User: The target is the Metanogen output domain-containing protein from Alistipes, possibly a single domain of it.

Target sequence: MKSWFRGFEQGIADLQPQQREVLFRACAVNCVHGGPFGLYRSLFEAAEGDLDRFFVKIDELEGVRGESVCAGREYNLCFEACSCALHRAGCVNTPMLCECSRQSVLYVMSEFWPDRKFGVEVRASILRGAYECVLNVRVE

Starting minibinder: SEELRRRLAELEEELSDMQAAYGEIAAALLDAMREPAESEDDPEQNEEDYNAYRRVFLGLRAGYDAEKAELEEEIAEVREALA

Co-folded model of the target and the binder:
Amino acid sequence: MKSWFRGFEQGIADLQPQQREVLFRACAVNCVHGGPFGLYRSLFEAAEGDLDRFFVKIDELEGVRGESVCAGREYNLCFEACSCALHRAGCVNTPMLCECSRQSVLYVMSEFWPDRKFGVEVRASILRGAYECVLNVRVE
Amino acid sequence: SEELRRRLAELEEELSDMQAAYGEIAAALLDAMREPAESEDDPEQNEEDYNAYRRVFLGLRAGYDAEKAELEEEIAEVREALA
């Protein structure tokens, strides 16, 4: 872990939960538009806006797969590695980064299906010791 | 030498990665600070939120500036040795 980020890790630990949510929402939007958003858009268009087909087509992406838990209502996104740029650069290694991933998925789902409401939960995380990251997506 | 050129490439990549990571976080912090600064609801909470993000940002920037300077000095030393 880079020593220059040590103050940042302490700073985010001192934030209130709501403050962390706002921060990581902003971070997630910037991060996903750095590349992943275009990939998800292509899958959305190929799925012709169908939610079930979208999660099937996720398997076409490198390092992630889609799972249907309940067709039309509940899915999982399973990532082989943490996709956070801060973690990949070795700068930050705190489980609080999972909020960034949660916000990223929520943002993407909300952009493609703006008339629906989604809940996203972190079911498993590499930063918490799991072998992969699992984000559960529910239509609410 | 090949050894020095390899070291230079490693240092330059490290600098690039650090700058990208800093840029992403700094942008997110500045965005988070903008919302409290522009809100008229609950001025006390808005001030608290703004100051909390500002403290995080200033700490991040100070650490980044110091490490960047050290890395740039090392790069300059390697480049001089290669000349």

All structures and binding outcomes here are computed by a model, not measured. In the first trial, what happens with glutamine in place of the binder's Tyr22 and leucine in place of its Gly63?

Advisor: Computed binding goes down sharply, so the starting design remains the baseline. Originally, Tyr22 on the first helix rests against target Trp4, which Gly63 on the second helix just grazes. The variant cannot be placed reliably on the target. Losing an aromatic ring or crowding Trp4 could be responsible, but the trial does not separate the two.

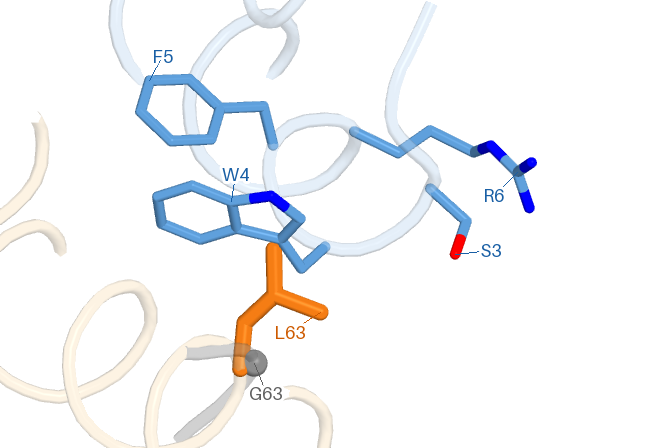
Leucine (orange) in place of Gly63 (gray), overlaid on the baseline pose beside target Ser3, Trp4, Phe5 and Arg6 (blue). Each close-up shows one of several predicted models, with close polar atoms joined by dashes; the text counts only contacts that most of the models share.

User: What about serine in place of Ala52?

Advisor: Predicted binding is about the same, and alanine stays. Either residue only brushes target Leu15 and Gln19 from the second helix, so the added hydroxyl appears to have little to work with.

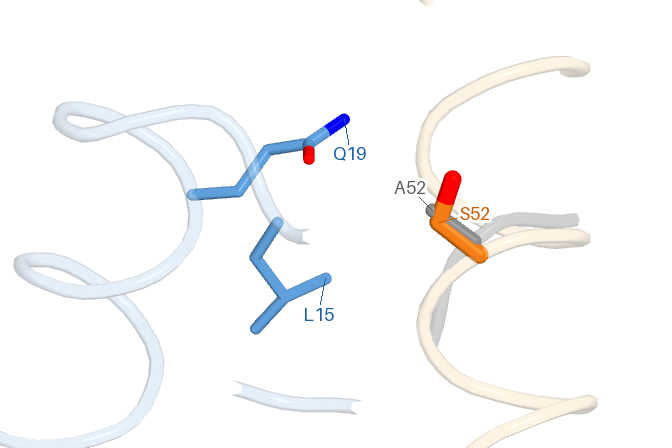
Serine in place of Ala52, near target Leu15 and Gln19.

User: And glutamate in place of Pro43?

Advisor: The predicted effect is neutral, so the change is not kept. This position lies early in the second helix, where neither the rigid proline nor the charged glutamate makes a lasting contact with the target.

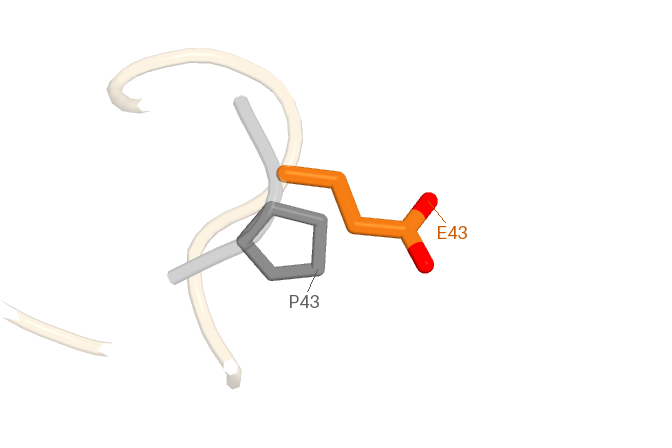
Glutamate in place of Pro43, with no target residue close enough to show.

User: What does aspartate in place of Tyr53 do?

Advisor: It is predicted to impair binding severely, and tyrosine stays. From the second helix, Tyr53 lies against target Leu15, Gln19 and Val22 and hydrogen-bonds to the backbone of Gln19. With aspartate, the model finds no dependable bound arrangement. The short side chain probably cannot span that distance, and it brings a charge to a largely nonpolar patch.

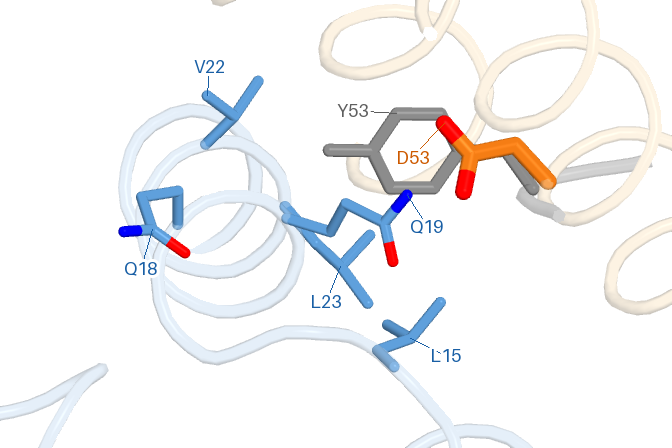
Aspartate in place of Tyr53, overlaid on the baseline pose beside target Leu15, Gln19, Val22 and Leu23.

User: How does isoleucine in place of Leu71 fare?

Advisor: Computed binding holds level, leaving the baseline as it is. Neither isomer consistently reaches the target from this part of the second helix, which may be why moving the side chain's branch matters little.

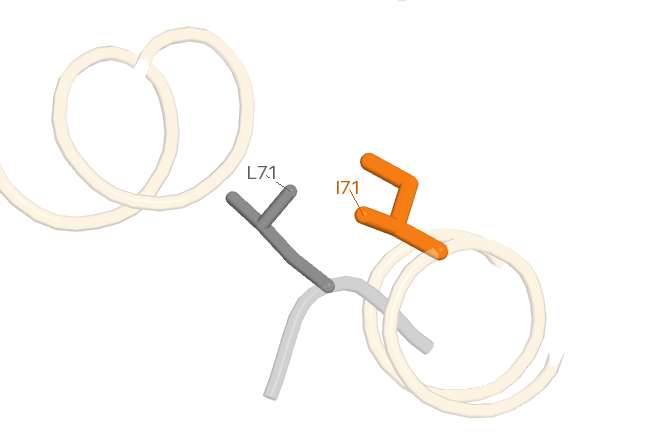
Isoleucine in place of Leu71, with no target residue in drawing range.

User: What about arginine in place of Glu67?

Advisor: This variant is a better predicted binder and becomes the baseline. Both side chains lie against target Trp4 from the second helix. Arginine's long, positively charged side chain can interact favorably with an aromatic ring, a plausible reason for the gain. The contacts alone do not explain it: elsewhere, binder Tyr53 loses target Val22 and binder Leu60 loses target Trp4.

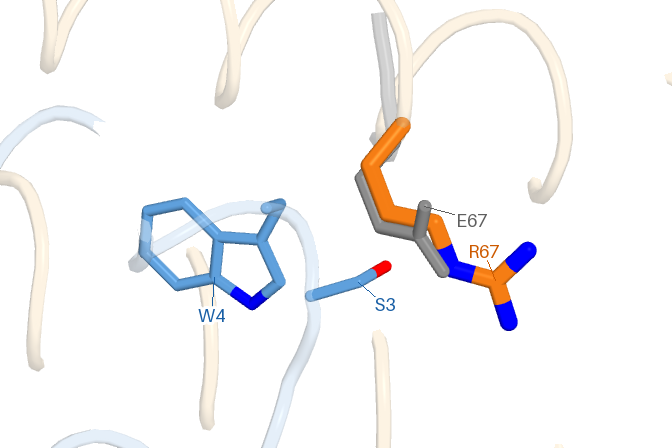
Arginine in place of Glu67, beside target Ser3 and Trp4.

User: What happens with isoleucine in place of Glu24 together with phenylalanine in place of Ile25?

Advisor: The pair is predicted to improve binding, and both changes to the first helix are carried forward. Glu24 has no stable partner, whereas Ile24 meets target Asn30 and Cys31. Ile25 touches target Phe8 and Leu86; Phe25 keeps these and extends to Phe24, Cys27 and Cys84. Other contacts rearrange, with binder Met18 moving from target Trp4 to Cys91. Fuller burial of this mostly hydrophobic surface is a likely explanation, though neither change can take the credit alone.

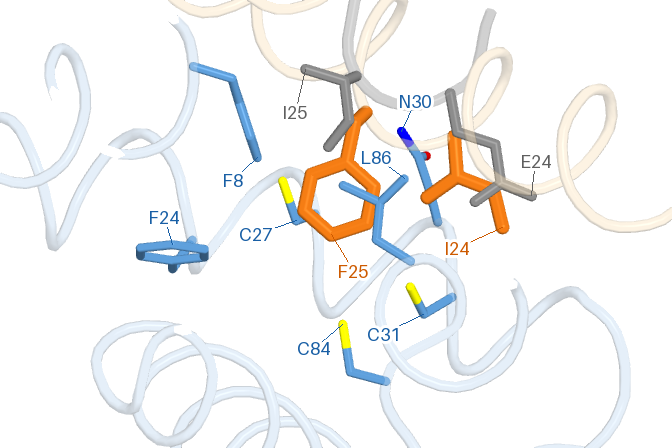
Isoleucine in place of Glu24 and phenylalanine in place of Ile25, among target Phe8, Phe24, Cys27, Asn30, Cys31, Cys84 and Leu86.

User: And serine in place of the neighboring Ala26?

Advisor: By the model, binding is about as likely as before, so alanine is retained. Despite sitting next to Phe25, neither residue engages the target steadily. A salt bridge appears elsewhere, between binder Glu70 and target Lys2, without evident benefit.

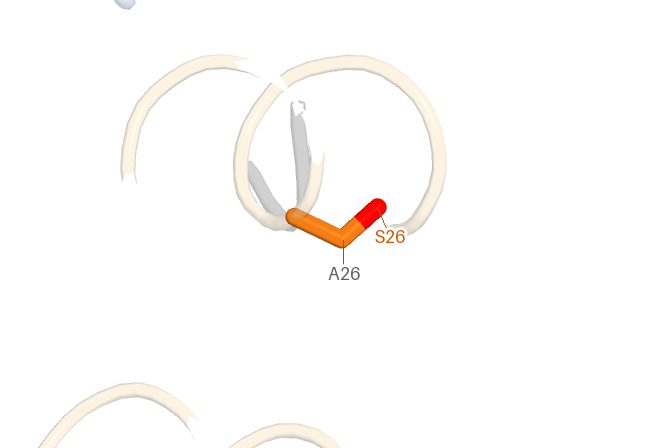
Serine in place of Ala26, with no target residue near enough to draw.

User: What does tryptophan in place of Gly63 do?

Advisor: The predicted effect is strongly negative, and glycine stays. Glycine only skims target Trp4 and Phe5, while tryptophan presses against both and against Cys91. Meanwhile, binder Met18 loses target Cys91 and binder Val56 loses target Ile12. Glycine may leave room for the target to approach closely, so that a bulky ring makes its own contacts at the expense of the wider fit.

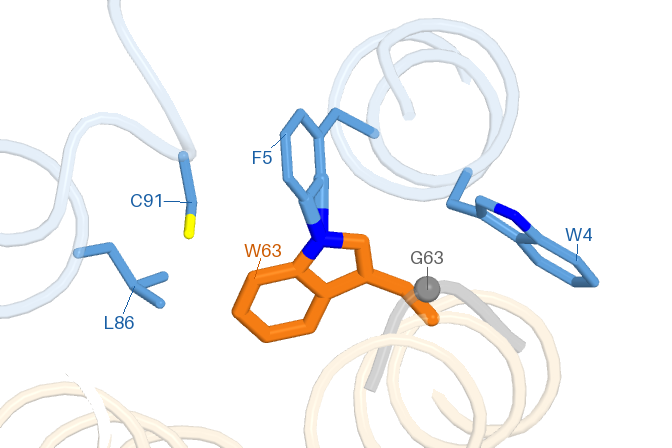
Tryptophan in place of Gly63, with target Trp4, Phe5, Leu86 and Cys91.

User: How about isoleucine in place of Leu29?

Advisor: Computed binding goes up, and Ile29 joins the baseline. Both residues sit against target Leu23, but nearby on the first helix, Ile24 gains a backbone hydrogen bond to target Asn30 and Phe25 reaches target Cys31. Branching closer to the backbone may let this helix settle more snugly while keeping the contact hydrophobic.

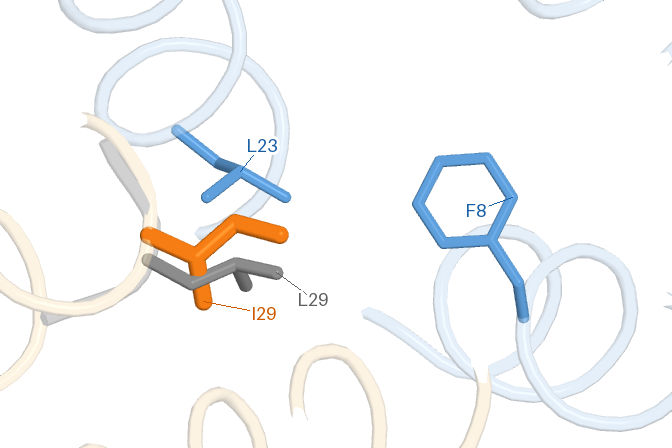
Isoleucine in place of Leu29, near target Phe8 and Leu23.

User: What if tryptophan in place of Gly63 comes with phenylalanine in place of Arg67?

Advisor: That design is far less likely to bind, by the model, and neither change is kept. In the baseline, Arg67 leans on target Trp4, and Gly63 lightly touches target Trp4 and Phe5. The variant has no trustworthy pose from which to read new contacts. Crowding at position 63 fits the earlier trials, while the separate effect of Phe67 is unknown.

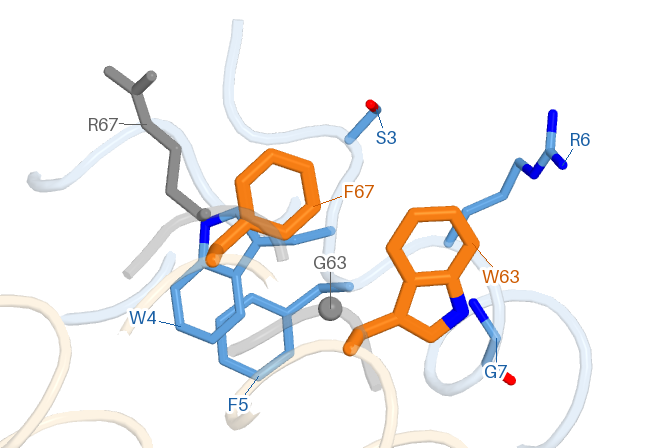
Tryptophan in place of Gly63 and phenylalanine in place of Arg67, beside the target stretch from Ser3 to Gly7.

User: What about alanine in place of Phe25?

Advisor: It gives a poorer predicted binder, so phenylalanine stays. The ring nestles among target Cys27, Cys31, Cys84 and Leu86, whereas alanine contacts only target Phe8. The binder shifts, and its Ala21 leaves target Ala85 and Leu86 for Trp4. This suggests that the ring anchors the first helix in a way a methyl group cannot.

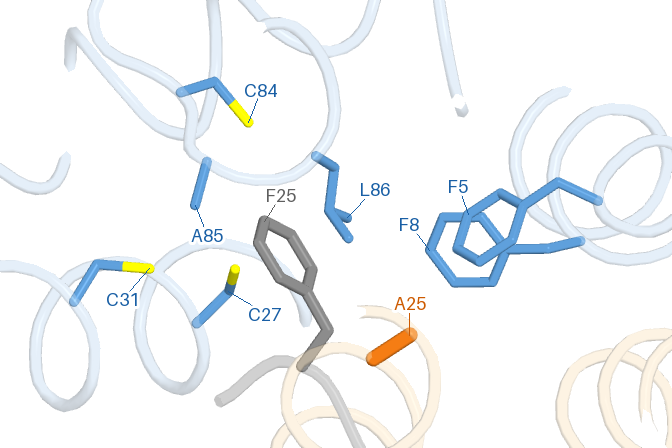
Alanine in place of Phe25, with target residues including Phe8, Cys27, Cys31, Cys84 and Leu86.

User: And valine in place of Ala32?

Advisor: The predicted effect is positive, and Val32 enters the baseline. Alanine, toward the end of the first helix, just brushes target Leu23. Valine also comes within reach of target Val22 and Ala26. These contacts are all light, so extra nonpolar coverage at the edge of the interface is only a tentative explanation.

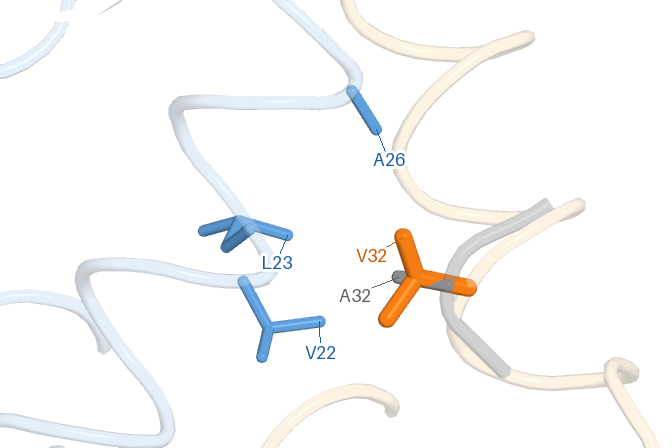
Valine in place of Ala32, near target Val22, Leu23 and Ala26.

User: What does aspartate in place of Glu48 do?

Advisor: Computed binding hardly moves, and glutamate remains. Both acids make only glancing contact with target Gln19 from the second helix, so shortening the side chain while keeping its charge seems to cost little.

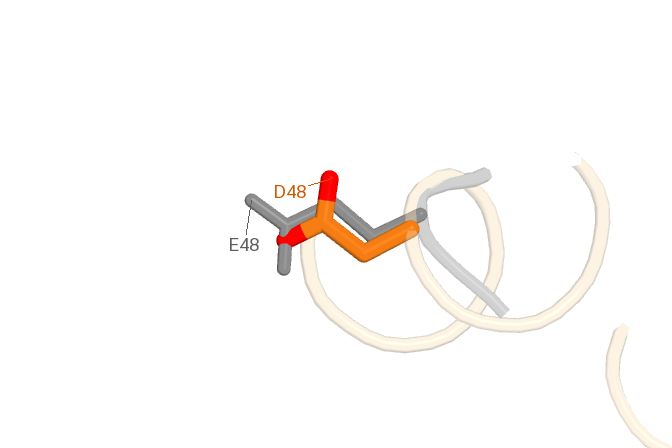
Aspartate in place of Glu48, with no target residue close enough to draw.

User: How do leucine in place of Ala21 and phenylalanine in place of Tyr53 fare together?

Advisor: They are predicted to impair binding, and both are dropped. Ala21 fits against target Ala85 and Leu86, but the larger leucine keeps only Ala85. Phe53 still meets target Leu15 and Gln19 and trades Leu23 for Val22, yet without a hydroxyl it loses the hydrogen bond to the Gln19 backbone. The missing bond, the added bulk at position 21, or both could be responsible.

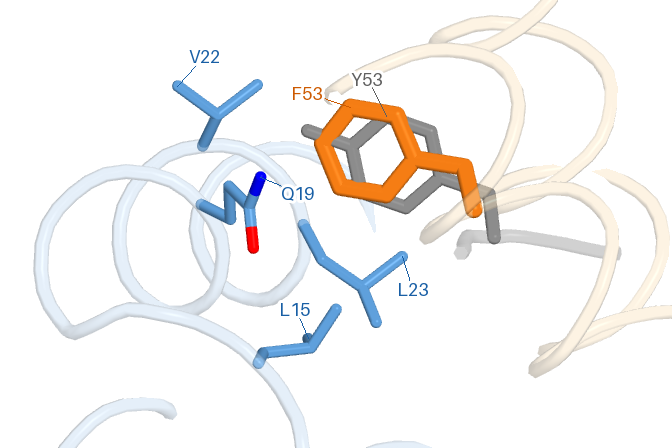
Phenylalanine in place of Tyr53, with target Leu15, Gln19, Val22 and Leu23.

User: What about phenylalanine in place of Val56?

Advisor: Computed binding goes down steeply, so valine stays. From the second helix, Val56 sits against Phe8, Gly11, Ile12 and Leu15 of the target. Phenylalanine keeps these and adds Leu23, but the binder's first helix loses contacts: Met18 with target Cys91, Ala21 with target Ala85, and the Ile24 backbone bond to target Asn30. The ring is probably too large for a space that valine already fills, disturbing the fit elsewhere.

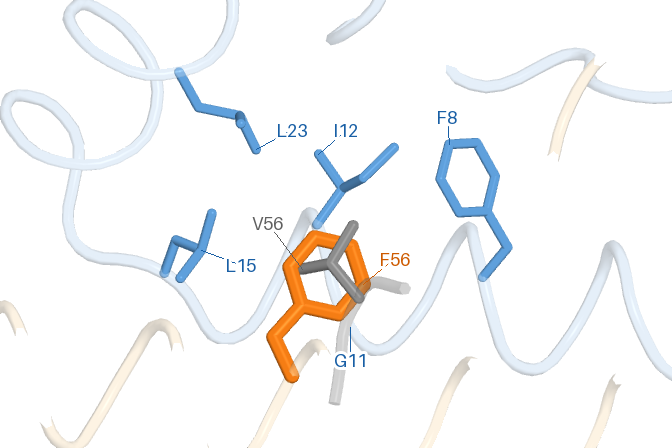
Phenylalanine in place of Val56, among target Phe8, Gly11, Ile12, Leu15 and Leu23.

User: And aspartate in place of Glu14?

Advisor: The variant is a comparable predicted binder, and the baseline stands. Glu14, on the first helix, scarcely reaches target Ala89, and the shorter aspartate has no persistent contact. So marginal a touch appears dispensable.

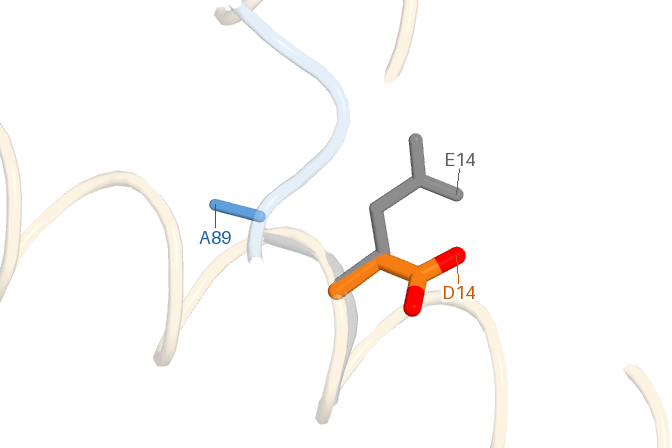
Aspartate in place of Glu14, near target Ala89.

User: What happens with leucine in place of Phe25?

Advisor: It makes a much poorer predicted binder, and phenylalanine is retained. Leucine keeps target Leu86 but contacts Phe5 and Phe8 instead of Cys27, Cys31 and Cys84. Binder Ile24 also loses its packing and backbone hydrogen bond with target Asn30. Since alanine fares poorly here too, the site seems to need the ring's reach and flat shape as well as hydrophobicity. The contacts do not explain why leucine costs more than alanine, and the two trials have different baselines.

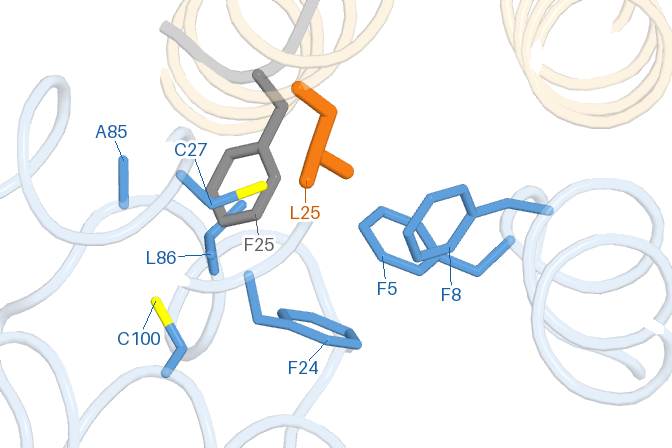
Leucine in place of Phe25, with target residues including Phe5, Phe8, Phe24, Cys27 and Leu86.

User: Which design is best overall?

Advisor: The best predicted binder is: SEELRRRLAELEEELSDMQAAYGIFAAAILDVMREPAESEDDPEQNEEDYNAYRRVFLGLRAGYDARKAELEEEIAEVREALA

It carries isoleucine in place of Glu24, phenylalanine in place of Ile25, isoleucine in place of Leu29, valine in place of Ala32 and arginine in place of Glu67. Its computed binding is far better than that of the starting design, and its interface is modelled with confidence.

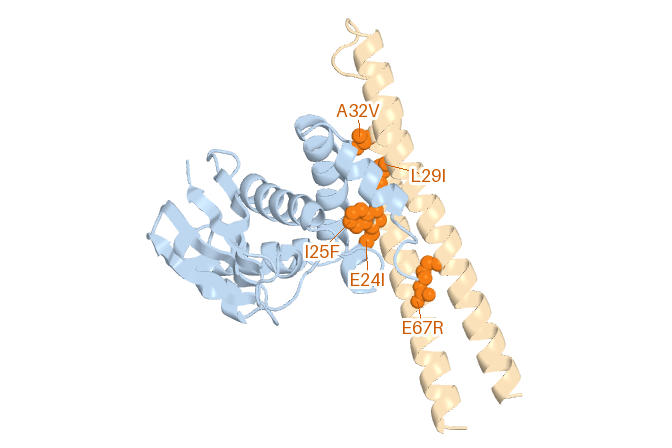
The whole final complex, with the target in pale blue, the binder in pale orange and side chains that differ from the start as orange spheres.

User: What does this target want from a binder?

Advisor: The predictions favor a mostly hydrophobic face across two helices, with each side chain sized to its site. On the first helix, they favor an aromatic Phe25 against target Cys27, Cys31, Cys84 and Leu86, with branched Ile29 on target Leu23 and Val32 at the rim. Ile24 meets target Asn30 and Cys31, Met18 reaches target Cys91, and the small Ala21 and Ala28 sit close to the target, although their individual contributions are not isolated.

On the second helix, they favor Tyr53, which combines nonpolar packing with a hydrogen bond to the backbone of target Gln19, along with a compact Val56 opposite target Gly11 and a minimal Gly63. Arginine is preferred to glutamate at position 67, beside target Trp4. Binder Leu60 adds packing with target Phe5, Phe8 and Leu86, while Asp49 and Glu70 hydrogen-bond to target Gln19 and Trp4, respectively.

The changes tried at binder positions 14, 26, 43, 48, 52 and 71 make little predicted difference. The predictions argue against smaller aliphatic residues at position 25, a short acid at 53, and bulky side chains at 56 or 63, even when that bulk creates new local contacts.